An isoleucine in a loop, flanked by acidic residues and close to a methionine, is the landmark of this site on a DNA repair protein from Pseudomonadota. The binder is a nanobody (VHH), numbered sequentially along its chain rather than by an antibody scheme. All structures and binding outcomes here are computed predictions, not measurements.

Target: MNNVIEINGEKAVIAFDPEIQMLRGEFVGLNGGADFYAESVHALIEEGSKSLTVYLEMCREKGIEPRRKFSGRFNVRLDPDDHAAAVIAAAAAGKSLNEWIVRAIREAAE

Starting nanobody: QVQLQESGGGLVQTGGSLRLSCKASGRTFSELYMAWSRQAPGKQREFVASISPDDGDTYYSGSVKGRFTVSRDNAKETVYLQMNDLKPEDSAVYYCAALAKVVGDFRYSYTKYWGRGTQVTVSS

Backbone model:
Amino acid sequence: MNNVIEINGEKAVIAFDPEIQMLRGEFVGLNGGADFYAESVHALIEEGSKSLTVYLEMCREKGIEPRRKFSGRFNVRLDPDDHAAAVIAAAAAGKSLNEWIVRAIREAAE
Amino acid sequence: QVQLQESGGGLVQTGGSLRLSCKASGRTFSELYMAWSRQAPGKQREFVASISPDDGDTYYSGSVKGRFTVSRDNAKETVYLQMNDLKPEDSAVYYCAALAKVVGDFRYSYTKYWGRGTQVTVSS
Repeated sequence: MNNVIEINGEKAVIAFDPEIQMLRGEFVGLNGGADFYAESVHALIEEGSKSLTVYLEMCREKGIEPRRKFSGRFNVRLDPDDHAAAVIAAAAAGKSLNEWIVRAIREAAE
Repeated sequence: QVQLQESGGGLVQTGGSLRLSCKASGRTFSELYMAWSRQAPGKQREFVASISPDDGDTYYSGSVKGRFTVSRDNAKETVYLQMNDLKPEDSAVYYCAALAKVVGDFRYSYTKYWGRGTQVTVSS
């Protein structure tokens, strides 16, 4: 994905906020709120590193796991037409719906 | 946490001037990134000007550069937008925005705050 960067071993999604003309980053996969803003790419990485460092220190001091755990199980709500389309596509591919969805997620997240 | 109150809007003729003010409260003002944005009817809110907290650097949209000046007065906790050579296309509701650092349980991040806006109408 082109809008994902890594700061100190943690991935962050970055976006431009045109209403205030700032770059915004947000760490993904953490148990807390760790976002950051800056006016340039270099400053954004700097601000992201500061945000992450403070977040991790707070987690360490409180004995809290900083990262989310992912079980691999979740529920989704789909438009009925999309649900039917996925069932049909899976059947046409000779896959269970679950197998088809797993592959679709992997390909989209590539 | 941050409250923003705009003032100074009104009706003005083409070529005229207005000065908008935005009083910010609830946080240390000198640490706030401050911006002005505007929204005309049927259009998306668009960036106008900003002023950085640390070095006071200013930025302007191309449509207002050279005509508008943003400034801040830390003692009065106020950001200003001086609008000169106003044109009918400058008519909009002008919003003040502040970007404030938030430190709390498991959070070291920023929150964006908006004012209620002030109307600027430029007559032909």

At the start, the target's Ile20 nestles among binder residues including Ala35, Phe47 and Leu99. The binder's CDR3 runs along the target strand bearing Asp35 and Tyr37, then reaches a helix carrying Ser51, Val54 and Lys62. Each trial modifies the parent, meaning the best design so far.

Trial 1. Does Y33W/A97V/R107Q/K112Y undermine what the parent does well?

Result: Yes, predicted binding falls sharply. The variant cannot be placed reliably on the target, so only the old contacts offer clues. The binder's Lys112 forms salt bridges with target Asp17 and Glu19, which a neutral tyrosine cannot reproduce. That is a plausible cost, though the substitutions are not separated.

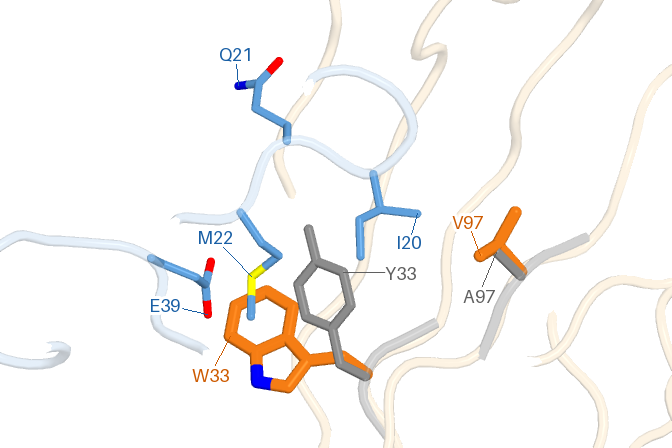
Y33W and A97V, overlaid on the parent's pose near target Ile20, Met22 and Glu39, with old side chains gray, new ones orange and target residues blue. These views use one predicted model apiece and draw its polar contacts as dashes; a bond that most other predictions lack is treated as absent in the text.

Trial 2. What would you expect from Y33N/S52D/R107H/Y110L?

Result: Expect weaker binding, with no dependable pose. In the parent, Ser52 hydrogen-bonds to target Glu39, which an aspartate might repel. Shrinking the binder's Tyr33 and Tyr110 also removes rings that cover target Met22, Phe36 and Tyr37.

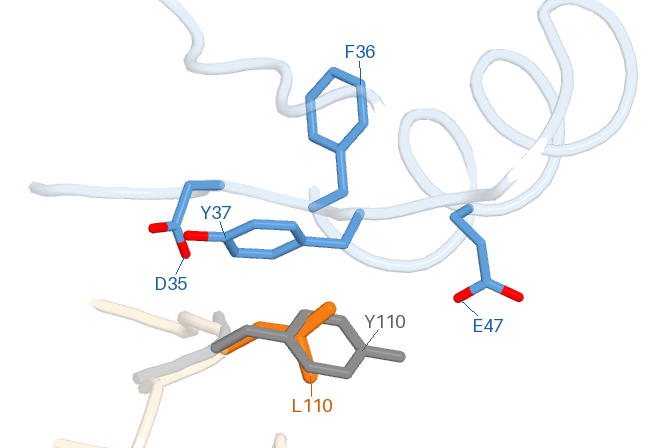
Y110L beside target Asp35, Phe36, Tyr37 and Glu47.

Trial 3. Where does Y33F/L99M/R107W/Y108F belong: stronger binder, weaker binder or no change?

Result: Weaker binder, by prediction. The pose is uncertain. Phenylalanine lacks the hydroxyl with which the binder's Tyr33 can reach the target's Ile20 backbone, and tryptophan adds bulk where Arg107 only grazes the target. Neither can be singled out.

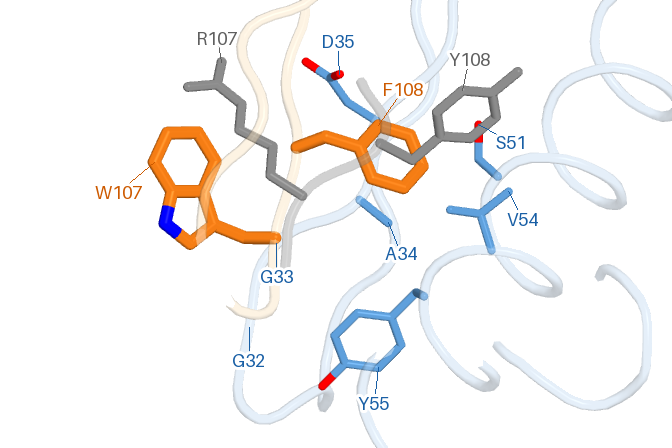
Y108F and R107W near target Gly33, Asp35, Ser51 and Val54.

Trial 4. Does Y33F/L99I/F106Y/Y108W do anything to binding?

Result: Yes, it is predicted to weaken it, and no clear pose emerges. The substitutions look conservative, but each reshapes a side chain that touches the target, including the binder's Phe106 against target Lys62 and Ile64. Small misfits may add up.

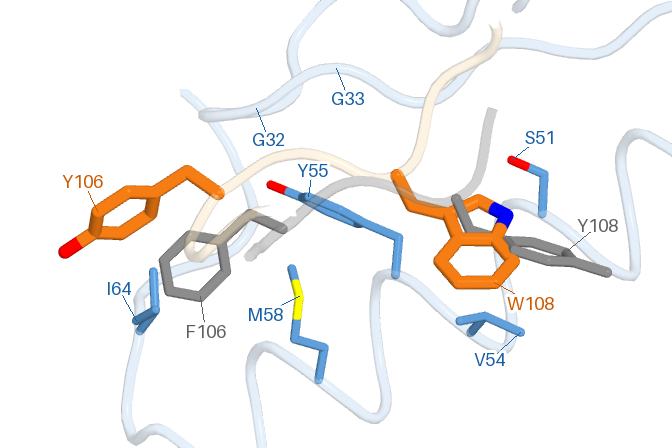
Y108W and F106Y near target Val54, Tyr55, Met58 and Ile64.

Trial 5. Is L99R worth synthesizing for tighter binding?

Result: No, it is predicted to bind far worse. The binder's Leu99, in CDR3, rests against target Ile20, Met22 and Tyr37. With arginine there, the complex has no trustworthy arrangement, probably because a long, charged side chain fits this hydrophobic patch poorly.

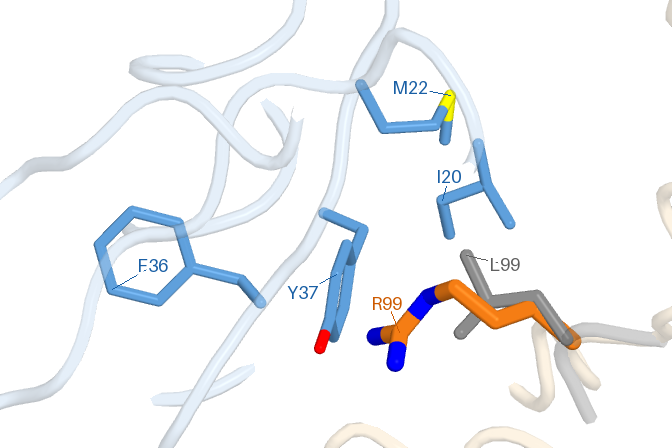
L99R, overlaid on the parent's pose, among target Ile20, Met22, Phe36 and Tyr37.

Trial 6. Does Y33V/Y59H/L99K/Y108F undercut the parent's hold on the target?

Result: Yes, the predicted loss is large, and the pose is unresolved. Lysine again puts a charge at the binder's hydrophobic position 99, echoing trial 5. Valine also removes the ring of Tyr33 from target Met22 and Glu39, so the cost may be shared.

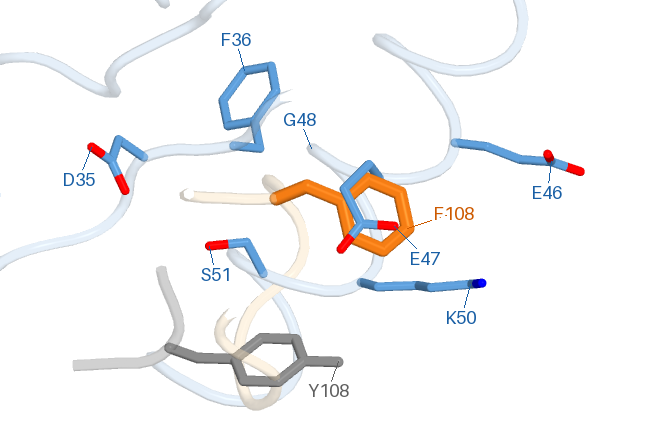
Y108F, overlaid on the parent's pose, near target Asp35, Glu47 and Ser51.

Trial 7. What would you expect from Y108F alone?

Result: Expect roughly unchanged binding, and the parent stays. Like the tyrosine, the binder's Phe108 lies against target Ser51 and Val54, while its backbone hydrogen bonding shifts from Ser51 to target Gly33 and Asp35. The hydroxyl appears dispensable, making this substitution an unlikely sole cause in trials 3 and 6.

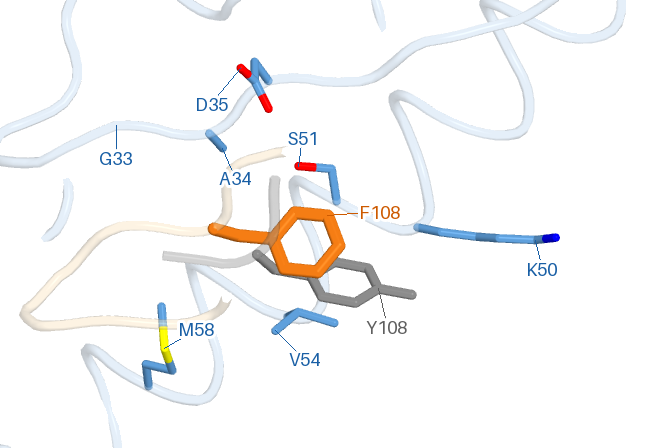
Y108F with target Gly33, Asp35, Ser51 and Val54.

Trial 8. Is L99D/D105I/Y108W/S109G a stronger binder, a weaker one or no different?

Result: A weaker one in the prediction, without a settled pose. Aspartate brings the opposite charge to the patch under the binder's Leu99, and is presumably costly to bury. Binder Asp105 and Ser109 have little target contact to lose, though glycine may loosen the loop.

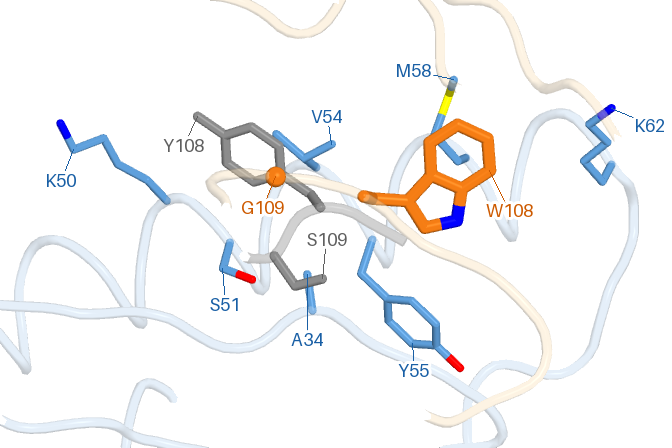
Y108W and S109G near target Ala34, Ser51, Val54 and Met58.

Trial 9. Does K112P have any effect on binding?

Result: Yes, it greatly weakens predicted binding and leaves the pose in doubt. The binder's Lys112 pairs its charge with target Asp17 and Glu19 and lays its chain against Ile20. Proline cannot form those salt bridges and also constrains the backbone, so either charge or loop shape could be responsible.

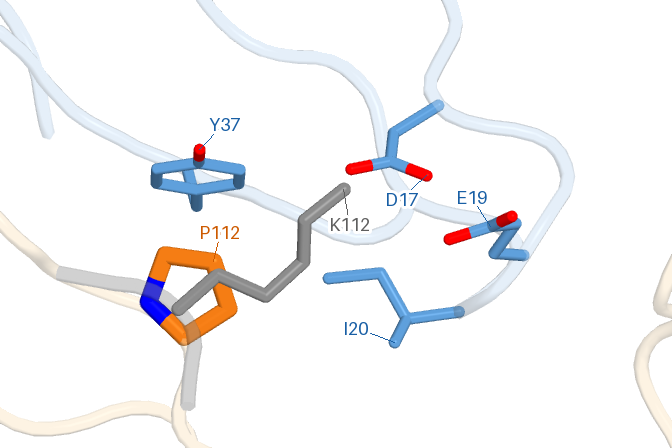
K112P near target Asp17, Glu19, Ile20 and Tyr37.

Trial 10. Is F106M worth making if the goal is tighter binding?

Result: Yes, predicted binding is far stronger, and this variant becomes the parent. The binder's Phe106 touches target Lys62 and Ile64. Met106 keeps Ile64, reaches Tyr55 and Cys59 on the helix, and bonds backbone to backbone with target Gly33. A flexible chain probably settles here better than a rigid ring. Elsewhere, the binder's Tyr33 switches its hydrogen bond from the target's Ile20 backbone to Glu39.

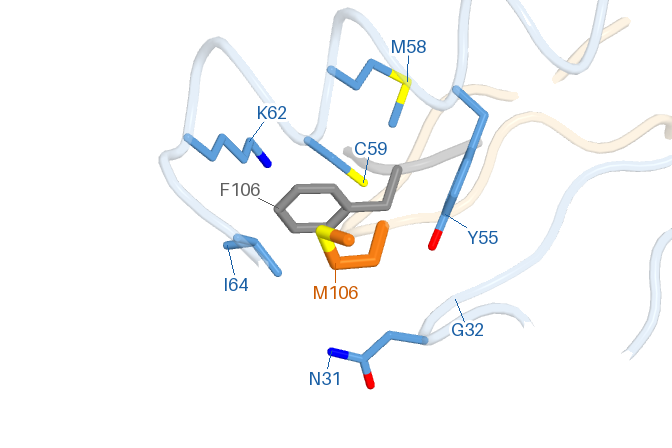
F106M among target Tyr55, Met58, Cys59, Lys62 and Ile64.

Trial 11. Does Y33W/P53D/G104S/S109T undermine the parent?

Result: No, it is predicted to build on it, and all of these substitutions carry forward. In CDR1, the binder's Trp33 keeps target Met22 and the hydrogen bond to Glu39, and now leans on Ile20. Binder Thr109 sits against target Ala34 and Asp35, which serine only brushed, while Asp53 and Ser104 make little or no contact. The added packing may outweigh losses elsewhere, such as binder Met106 leaving target Tyr55.

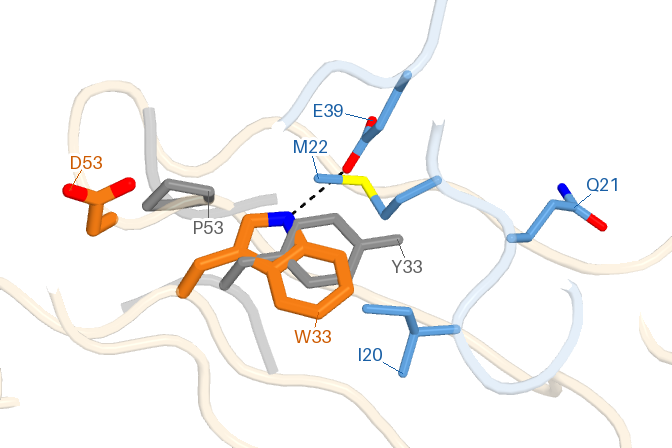
Y33W and P53D, shown with target Ile20, Gln21, Met22 and Glu39.

Trial 12. What would you expect from Y59R/L99P/R107G/Y108H?

Result: Expect much weaker binding. Some contacts look attractive: binder Arg59 forms a salt bridge with target Glu39, and His108 hydrogen-bonds to target Ser51. However, His108 loses target Met58, and the binder's unaltered Lys101 loses its bonds to target Asp35 and Ser51. Proline and glycine may disturb CDR3, a reminder that new contacts need not mean a better design.

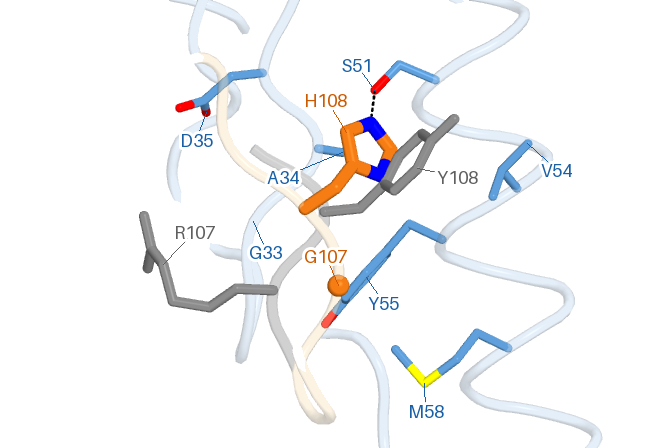
Y108H and R107G near target Gly33, Asp35, Ser51 and Met58.

Trial 13. Which bin suits Y59H: stronger, weaker or no change?

Result: No change in predicted binding, so it is not kept. In CDR2, the binder's His59 rests against target Glu39 as tyrosine does, and adds a hydrogen bond. That bond may merely replace one that the glutamate would make with water.

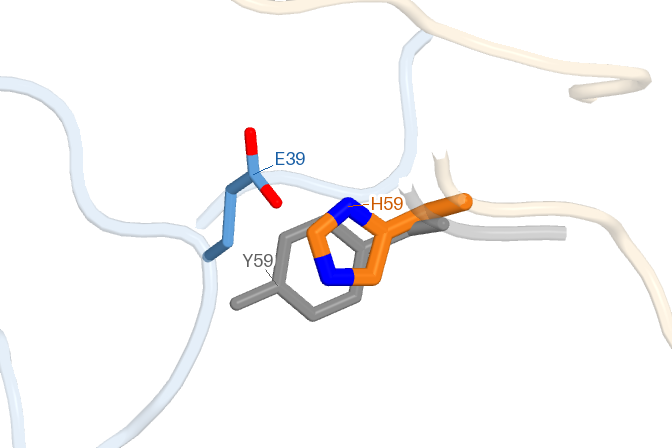
Y59H next to target Glu39.

Trial 14. Does E31D/S50K/K101R/D105G do anything to binding?

Result: Yes, it strengthens predicted binding, and this variant becomes the parent. Where the binder's Ser50 hardly reaches target Glu39, Lys50 forms a salt bridge with it, lies along Met22 and hydrogen-bonds to the backbone of Ile20 and Gln21. Binder Arg101 preserves the lysine's bonds to target Asp35 and Ser51, and Asp31 stays out of contact. Binder Gly105 gives up a salt bridge with target Lys62, and Trp33 loses its hydrogen bond to Glu39. Lys50 is the likeliest source of the gain, but it is not tested alone.

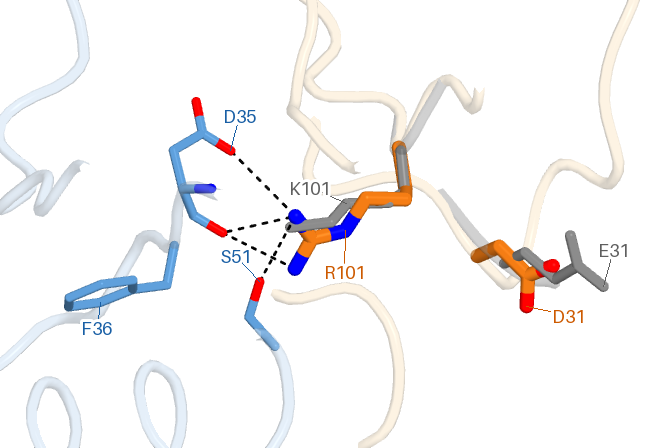
K101R and E31D, shown with target Asp35, Phe36 and Ser51.

Trial 15. Would W33F/R101Y/M106F/Y110W be worth synthesizing?

Result: No, it is expected to bind far worse. The binder's Tyr101 makes no lasting contact, forfeiting the arginine's bonds to target Asp35 and Ser51. Binder Phe106 loses target Met58, Cys59 and Lys62, consistent with trial 10, and Phe33 loses target Glu39. Binder Trp110 keeps the tyrosine's contacts, so the damage probably lies elsewhere.

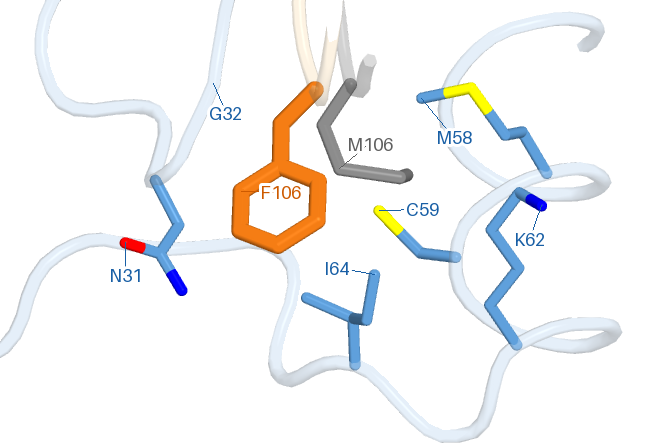
M106F near target Gly32, Met58, Cys59, Lys62 and Ile64.

Trial 16. Does Y59L/V103I/G105F/Y108D undermine the parent's grip?

Result: Yes, predicted binding declines. The binder's Asp108 keeps its backbone bonds and target Val54, but no longer covers Ser51 or Met58. Binder Ile103 also draws back from Met58, and Leu59 leaves target Glu39. Phe105 in the binder gains target Ile64, apparently too little to compensate.

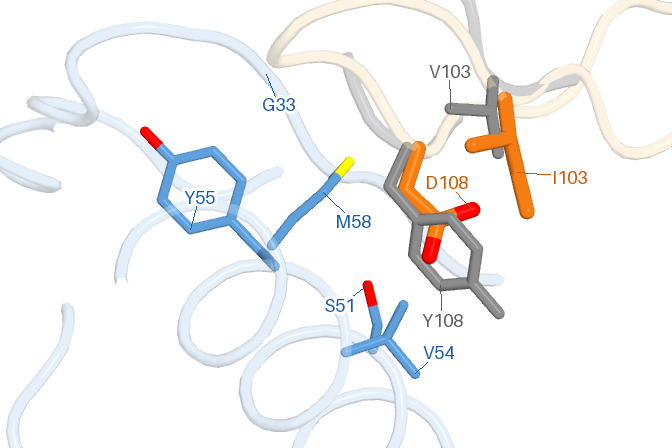
Y108D and V103I near target Ser51, Val54, Tyr55 and Met58.

Trial 17. What would you expect from K50L/L99F/Y108L/Y110F?

Result: Expect a large drop in binding. The binder's Leu50 still touches target Met22 but cannot make the lysine's salt bridge or hydrogen bonds. In CDR3, Phe99 loses target Tyr37, Leu108 loses Ser51 and Met58, and Phe110 loses its packing against Asp35 and Phe36. Hydrophobicity alone seems no replacement for matched charge and shape.

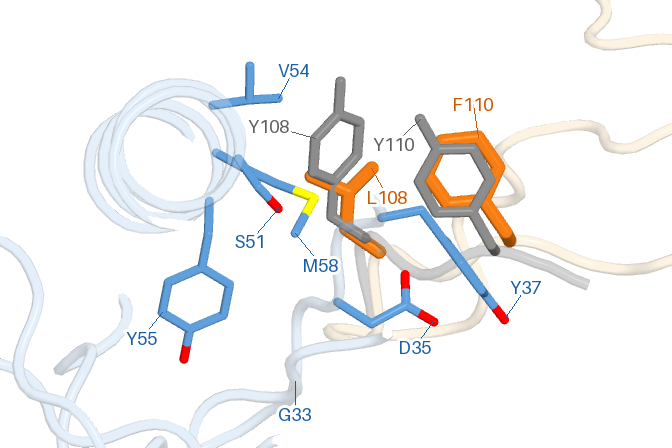
Y108L and Y110F near target Asp35, Tyr37, Val54 and Met58.

The best design overall comes from trial 14. It carries E31D/Y33W/S50K/P53D/K101R/G104S/D105G/F106M/S109T, has a confidently modelled interface, and is predicted to bind far better than the start.

Final nanobody: QVQLQESGGGLVQTGGSLRLSCKASGRTFSDLWMAWSRQAPGKQREFVAKISDDDGDTYYSGSVKGRFTVSRDNAKETVYLQMNDLKPEDSAVYYCAALARVVSGMRYTYTKYWGRGTQVTVSS

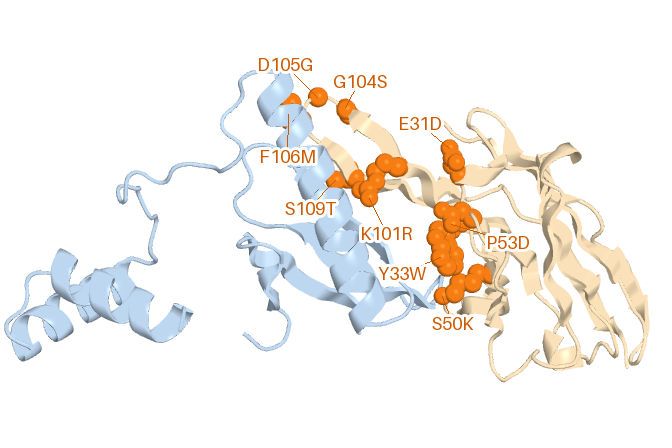
The whole final complex, with the target pale blue, the binder pale orange and side chains that differ from the start as orange spheres.

The predictions favor a binder that covers this target's hydrophobic patches and meets its acids with positive charge. Leucine at binder position 99 suits target Ile20 and Tyr37, with Ala35 and Phe47 also enclosing Ile20 and Trp33 covering Met22. Binder Lys112 pairs with target Asp17 and Glu19, Lys50 with Glu39, arginine or lysine at 101 with Asp35, and Arg107 with Glu26.

Along the target's Gly33 to Tyr37 strand, the favored CDR3 makes backbone hydrogen bonds and lays Tyr110 over Phe36 and Tyr37. Against the helix, it offers tyrosine or phenylalanine at 108 and, in the clearest single gain, methionine at 106. Binder position 59 accepts tyrosine or histidine.

The predictions argue against a charge at binder position 99, proline at 112 and a return to phenylalanine at 106. With less certainty, since the substitutions come in groups, they also discourage removing the positive charges at 50 and 101 or the aromatic ring at 108.